# Nanobody mutations against a DUF1643 domain-containing protein

The surface this nanobody covers on its target, a DUF1643 domain-containing protein, is a patchwork of loops and helices. It presents a tyrosine, a proline and a leucine alongside positively charged side chains. Every structure and every effect on binding described here comes from computation rather than experiment.

Target sequence: MMRNDCVFSRDRRYRYTLIHRWDELLNPERGIAWICLNPSTADENQLDPTLRRIRAFSAAWGYGYFVMLNAFAWRATLPADMKRVADPVGPDNDRWIAHWAARVDRVMLGWGEHGAHLGRDRAVLRLLNPANTFCLQRNASTQPKHPLYVAQATPPAPFAFPALEAPPQ

Starting nanobody: QVQLVESGGGLVQPGGRLRLSCAASGFTSSIDAMQWYRQSPGTERELVAAIIMKDGSTDYGDSVKGRFTISRDNAKTTVYLEMNSLKPEDTATYYCSARNDDDDYWGRGTQVTVSS

Backbone model:
């Protein structure tokens, strides 16, 4: 099992990035980013079920690595636990999202219904370019469905951004 | 009214087996996925197994892989967890979860105790 490159906060309560590489020969520089709700248990030494499924999708599409990002950087297994935290986003999360979104070929969204918490879905979309932003499926609410809940053969589709409100004058 | 009802928990000796069931009712839209979680006192809930209802694909926590099997009935309203080669560290409350477009739903849990 290959080691992962991670960026955590000092107390390891936030995980801002996880980079997993598997193709050292054919497509080592072809990268894809995924933005889900929040990190769970994956770290430098292990993937979790979500990241194993993300690797399966990404490898099938010919990418050599993924960068895992999240709408909220706070590590928790359950969304309810993340929502109880005073600052679930993390002070460096937007910088890491913007950094990697500008550097990969494709950005996949999968934060589900809970991504609307604190308006975070819209805040993240303001960091992204619609031209390279995709999802697997949408919920009835138009939120991008989490990849763990989508059939493996599902192709990616462009993500239509909602109208993003201008700040109040 | 949406309900998830777990059954099949109990006391078993190490090396034993149990079969948990979770029956889903009251859903107005199709269920995308069903899952089993477990929790021991003083720990966070842990994903045990998941199944995608449309295509039947599955995933497992590392600690149970090869020993536990998740499956579903033909009507896609009940999931099962076949638990083999049980160990004392499998002792926990086991929770069923279901997801559709709208929300996450949780059962009340069923206790599994593995004790010699």
């Amino acid at each position: 099992m290959m080691r992962n490159d991670c960026v955590f906060s000092r107390d390891r309560r936030y995980r801002y990035t996880l980079i997993h590489r598997w193709d050292e020969l054919l497509n080592p520089e072809r990268g894809i980013a995924w933005i889900c709700l929040n990190p769970s248990t994956a770290d430098e030494n292990q993937l979790d079920p979500t990241l194993r499924r993300i690797r399966a999708f990404s490898a099938a599409w010919g990418y050599g690595y993924f960068v895992m990002l999240n709408a909220f950087a706070w590590r928790a297994t359950l969304p309810a636990d993340m929502k109880r935290v005073a600052d679930p986003v993390g002070p460096d999360n937007d910088r890491w999202i913007a950094h990697w979104a500008a550097r990969v070929d494709r950005v996949m969204l999968g934060w589900g219904e809970h991504g609307a918490h604190l308006g975070r879905d819209r805040a993240v979309l303001r960091l992204l370019n619609p031209a390279n932003t995709f999802c697997l499926q949408r919920n009835a609410s138009t939120q991008p469905k989490h990849p763990l809940y989508v059939a493996q053969a599902t192709p990616p589709a462009p993500f239509a951004f909602p109208a993003l409100e201008a700040p109040p004058q | 009214q949406v309900q998830l009802v777990e059954s099949g928990g109990g006391l078993v000796q190490p090396g034993g087996r149990l079969r948990l069931s979770c029956a889903a009712s009251g859903f107005t839209s199709s269920i995308d996925a069903m899952q089993w979680y477990r929790q021991s006192p003083g720990t966070e809930r842990e994903l045990v197994a998941a199944i995608i209802m449309k295509d039947g694909s599955t995933d497992y926590g590392d600690s149970v892989k090869g020993r536990f099997t998740i499956s579903r009935d033909n009507a896609k309203t009940t999931v099962y967890l076949e638990m083999n080669s049980l160990k004392p560290e499998d002792t926990a409350t086991y929770y069923c979860s279901a997801r559709n477009d709208d929300d996450d739903y949780w059962g009340r849990g069923t206790q599994v105790t593995v004790s010699s």

Numbering runs sequentially along each chain and follows no antibody scheme. Each mutant is built on the running best, initially the starting nanobody, and compared with it.

## D59Y and D101L

Binder D59, in CDR2, rests against target P49 and forms a salt bridge with target R52. Binder D101, in CDR3, touches target N139 and pairs with target K145. Predicted binding with D59Y and D101L worsens. The mutant has no reliable placement on the target. Losing two charge pairs may be responsible, but the mutations' effects cannot be separated.

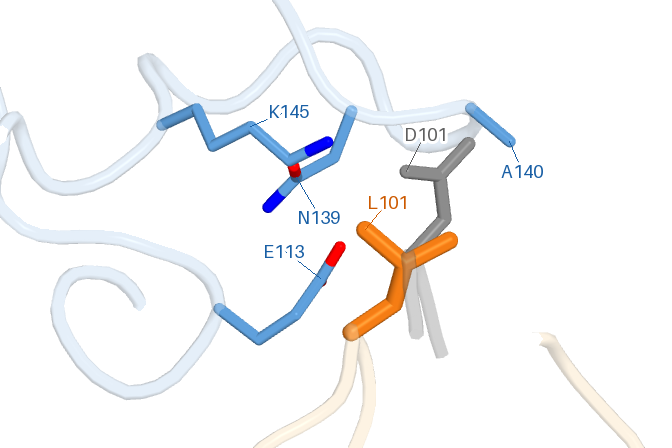
D101L near target E113, N139, A140 and K145, with the old side chain gray, the new one orange and target residues blue. Each close-up shows one of several predicted models, with close polar atoms joined by dashes; only those that persist from model to model count as bonds in the text.

## D104Y

In CDR3, D104 hydrogen-bonds to target H114. D104Y is predicted to weaken binding to the target. The new contacts are uncertain, though a bulky ring may be unable to reproduce the short aspartate's bond.

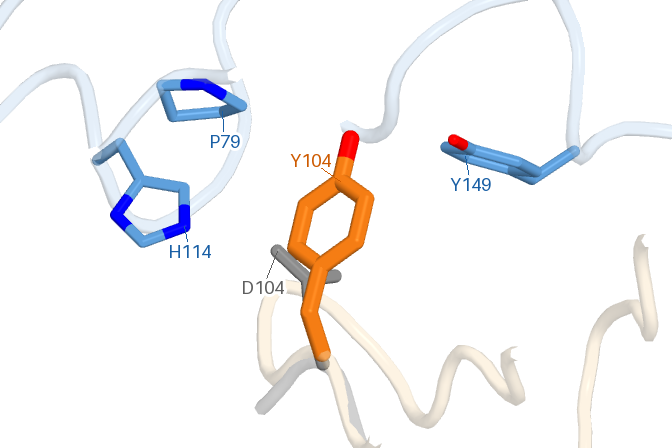
D104Y laid onto the earlier pose, with target P79, H114 and Y149.

## D32N

D32, in CDR1, forms a salt bridge with target K145. If D32N were made, binding would be expected to suffer. No dependable pose emerges. Asparagine may keep the cost of burying a polar group while giving up the attraction that offsets it.

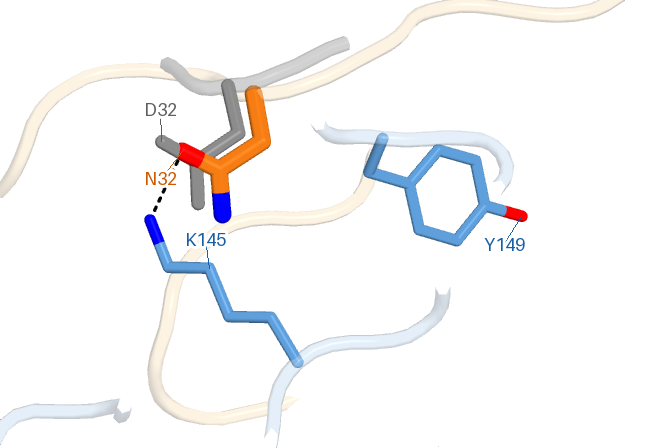
D32N beside target K145 and Y149.

## D101M

This mutation replaces the CDR3 aspartate beside target N139 and K145 with a long, nonpolar side chain. By prediction, D101M may render the binder less potent than the running best. Its placement is unresolved, but methionine plausibly suits this polar patch poorly.

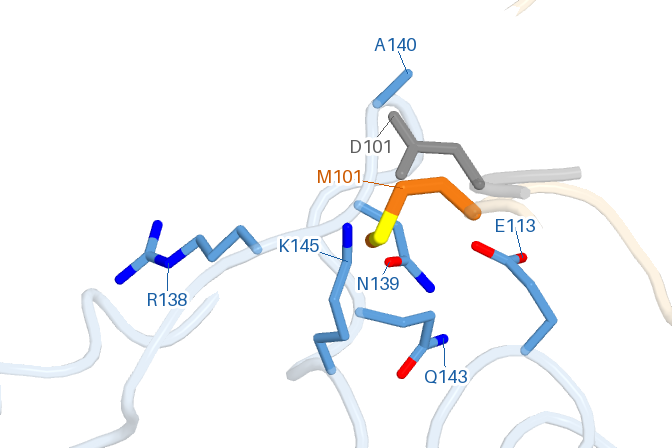
D101M laid onto the earlier pose, near target E113, N139 and K145.

## R99S

R99, in CDR3, lies against target Y149. With R99S, the modelled complex stays about as stable as before. Serine still touches the tyrosine and adds a hydrogen bond to it, perhaps making up for its smaller surface. The starting nanobody remains the running best.

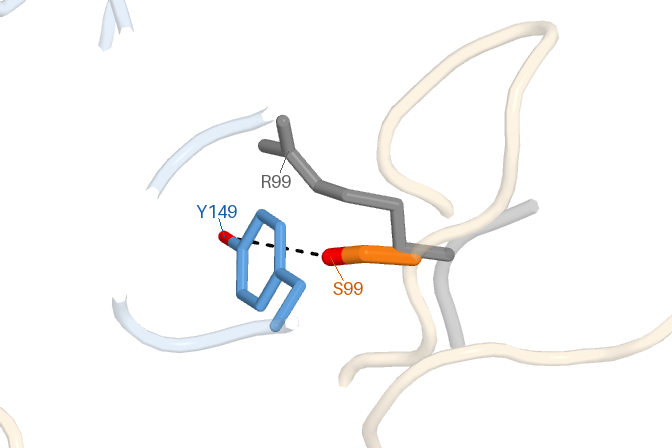
R99S beside target Y149.

## R99H

The same arginine against target Y149 now becomes histidine. Carrying R99H, the nanobody is predicted to be a stronger binder than the running best. H99 keeps the contact, and its compact ring may fit the tyrosine better than a flexible arginine does. R99H is carried forward.

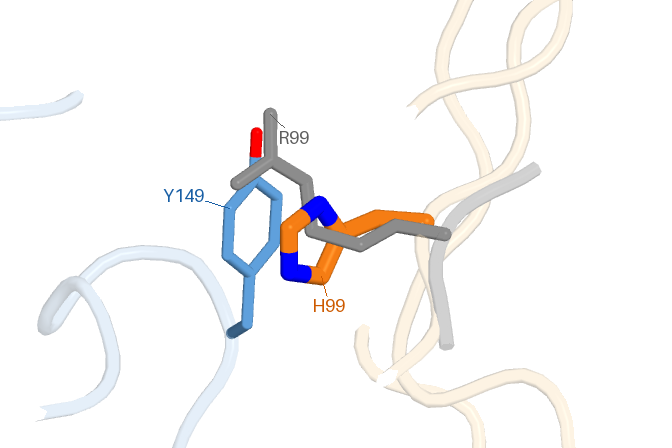
R99H beside target Y149.

## I52L and K54E

In the running best, CDR2 residue I52 touches target R53, Y149 and V150, while binder K54 has no consistent partner. Computed binding with I52L and K54E improves. L52 meets target Y149 and A151, and E54 also reaches that alanine. Leucine's shape may fit this loop better, or the charge reversal may suit a partly basic surface, but neither is tested alone. Both are kept.

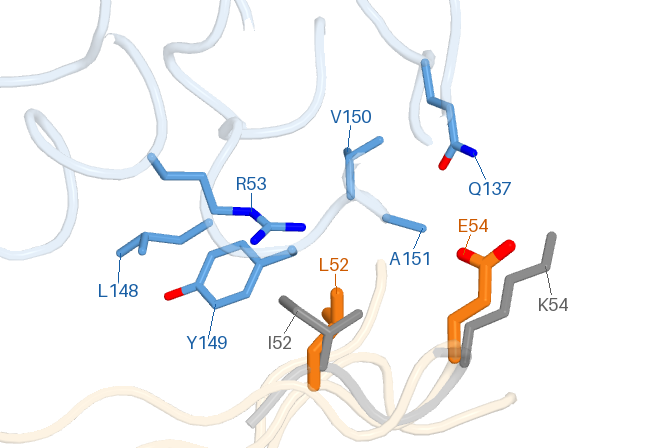
I52L and K54E with target R53, Y149, V150 and A151.

## D101N

Binder D101 now touches target N139, hydrogen-bonds to the backbone of target A140 and pairs with target K145. D101N leaves predicted binding essentially unchanged. N101 makes no lasting contact and binder L52 loses target A151, but binder D102 gains a hydrogen bond to the backbone of target E113. That bond may compensate, and the charge at 101 appears dispensable here. The running best keeps D101.

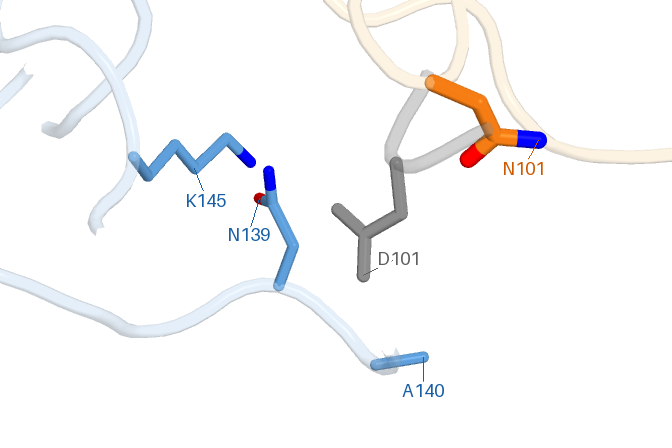
D101N near target N139, A140 and K145.

## L52M

Binder L52 sits against target Y149 and A151. If L52M were made, modelled binding would probably be compromised. Methionine keeps target Y149 but trades A151 for V150, suggesting that the longer, more flexible chain fits the loop less snugly. Leucine stays.

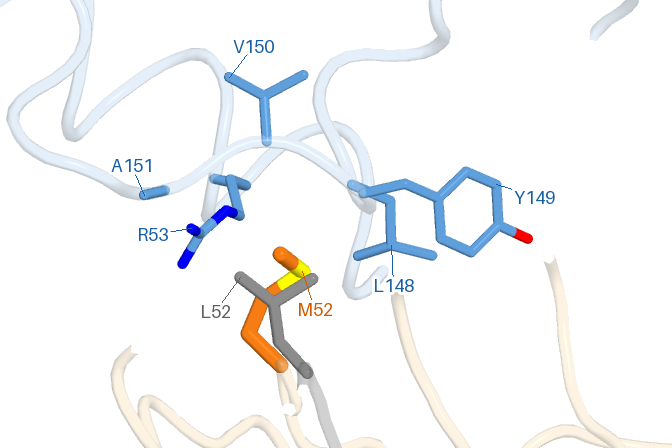
L52M with target R53 and L148 through A151.

## A33D and L52R

A33 in CDR1 and L52 in CDR2 both touch target Y149, and the leucine also meets target A151. A33D with L52R may render the binder far less potent than the running best, according to the prediction. No trustworthy pose is found. Burying two charges around the tyrosine is probably costly, although either mutation could dominate. Neither is kept.

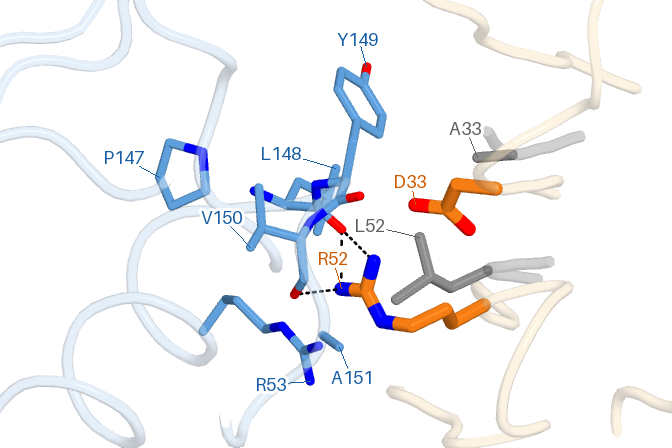
A33D and L52R with target R53 and P147 through A151.

## D32V

Binder D32 still makes its salt bridge from CDR1 to target K145. Owing to D32V, the modelled complex strengthens greatly. Valine settles against target Y149 and the pose shifts. Framework Y37 gains target T77, binder D59 moves its salt bridge from target R52 to R53, and binder D101 lets go of target N139 and A140.

Valine likely gives the tyrosine a nonpolar partner that asparagine cannot, though D32N is tested on a different background, and the shift itself may supply part of the gain. D32V is carried forward.

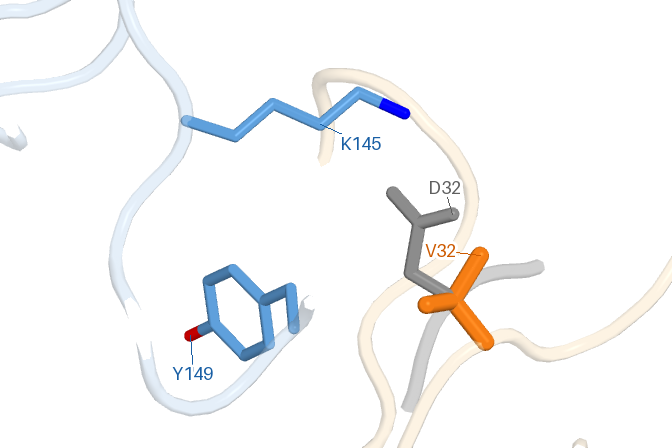
D32V beside target K145 and Y149.

## H99R

H99 leans on target Y149, and this mutation restores the original CDR3 arginine. Carrying H99R, the nanobody is expected to be a far weaker binder than the running best. It cannot be placed with confidence, but the result reinforces the inference that a compact ring suits this spot. Histidine stays.

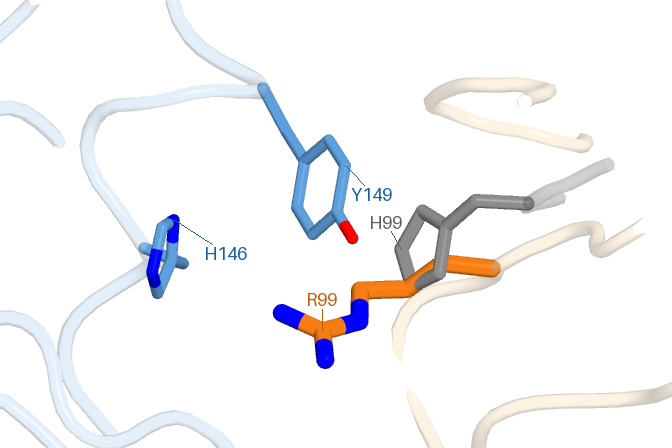
H99R near target H146 and Y149.

## S57I

S57, in CDR2, hydrogen-bonds to target R53. Predicted binding with S57I worsens sharply. There is no reliable structure to inspect, but the branched isoleucine may crowd the target or distort CDR2. The mutation is dropped.

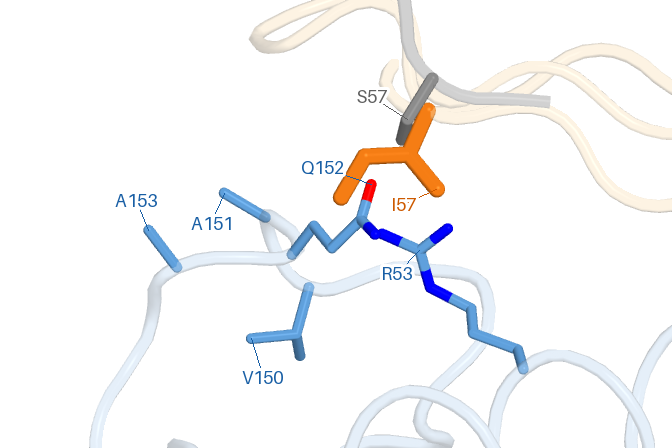
S57I laid onto the earlier pose, with target R53 and V150 through A153.

## H99V

Here the CDR3 histidine against target Y149 gives way to a small, nonpolar side chain. H99V greatly weakens computed binding to the target. The contacts are unresolved, but hydrophobicity alone seems no substitute for histidine's flat, polar ring. H99 is retained.

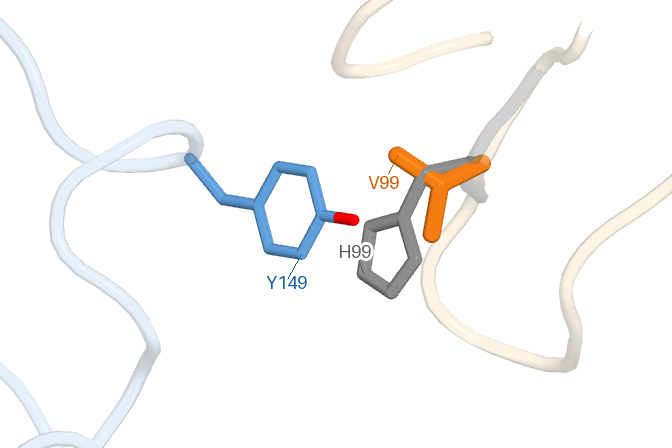
H99V laid onto the earlier pose, beside target Y149.

## S57G

This mutation removes the CDR2 side chain that hydrogen-bonds to target R53. If S57G were made, binding would be expected to improve. Glycine has no persistent contact with the target, so contacts do not explain the gain. Together with S57I, the result suggests that room or backbone freedom matters more here than the hydrogen bond. S57G is carried forward.

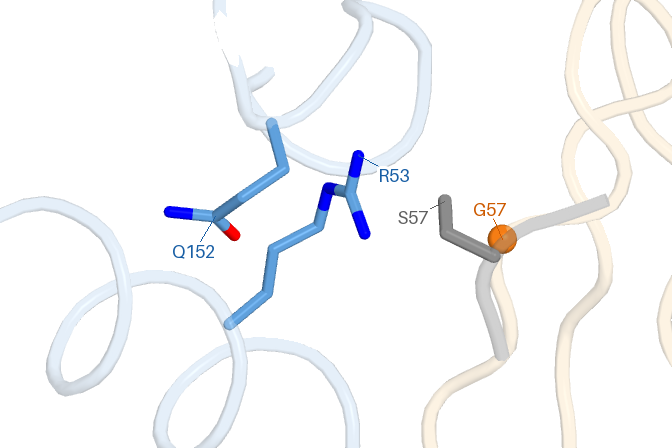
S57G near target R53 and Q152.

## D55F

D55, in CDR2, only grazes target A151 and Q152. In the model, D55F may render the binder much less potent than the running best. The nanobody adopts a different pose, in which phenylalanine finds no stable partner. The aspartate may support the CDR2 turn or suit an exposed position better than a greasy ring does. It stays.

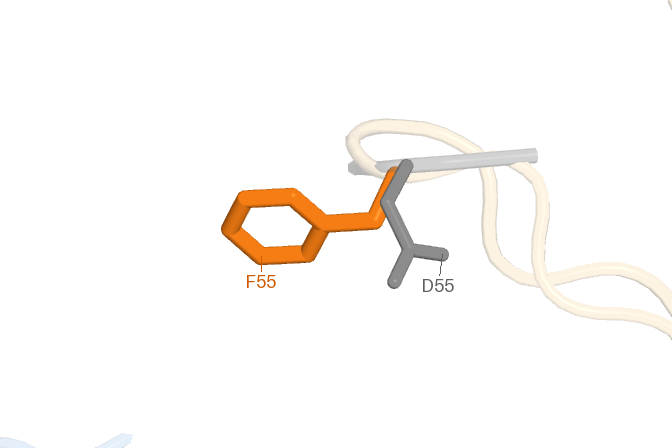
D55F, with the old binder laid onto the mutant's pose and no target residue near enough to draw.

## L52M alongside V32 and G57

Binder L52 now touches target Y149, V150 and A151. Owing to L52M, the predicted complex weakens greatly, and no convincing pose remains. Methionine thus loses on both backgrounds, perhaps more heavily here because leucine fits the loop more fully. The mutation is not kept.

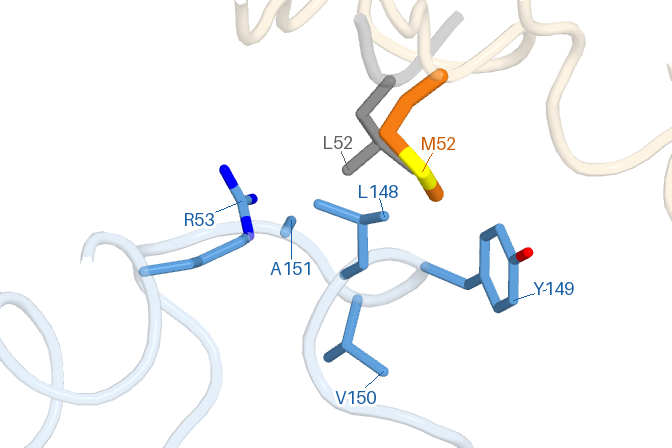
L52M with target R53, L148, Y149, V150 and A151.

## D32V, I52L, K54E, S57G and R99H together

The overall best design carries these five mutations. It is predicted to bind far better than the starting nanobody, and its interface is modelled with confidence.

Final nanobody: QVQLVESGGGLVQPGGRLRLSCAASGFTSSIVAMQWYRQSPGTERELVAAILMEDGGTDYGDSVKGRFTISRDNAKTTVYLEMNSLKPEDTATYYCSAHNDDDDYWGRGTQVTVSS

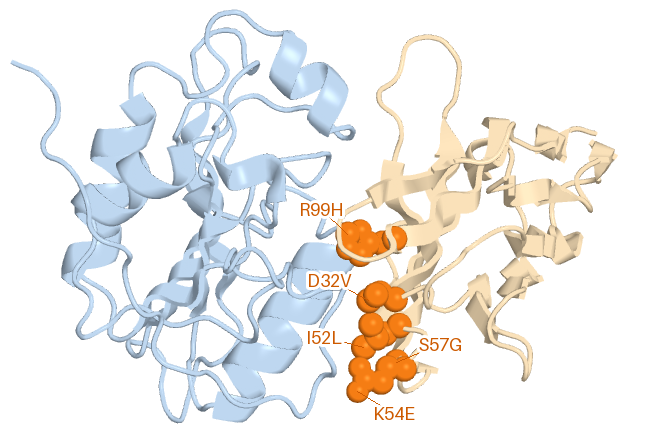
The final complex, with the target pale blue, the binder pale orange and side chains that differ from the start as orange spheres.

## What this target wants from a binder

The predictions favor surrounding target Y149 with compact, largely uncharged side chains from all three CDRs. In the binder, that means valine at 32, alanine at 33, histidine at 99 and leucine at 52, which also covers target V150 and A151. Elsewhere in CDR2, they favor glycine at 57 and aspartate over phenylalanine at 55. Binder E54 is supported only in combination with L52.

Acidic binder residues meet the target's arginines: D59 pairs with target R53, and D62 with target R3 and R52. The framework adds packing, with Y37 and R45 on target T77, L47 on target P49 and W106 on target L78. These roles rest on the modelled structure, since none of these positions is mutated alone. Salt bridges to target K145 appear negotiable, depending on what replaces the aspartate.

The predictions disfavor binders with methionine at 52, charges introduced together at 33 and 52, or arginine or valine at 99. They also argue against asparagine at 32 and against bulky hydrophobic or aromatic replacements at 55, 57, 101 and 104.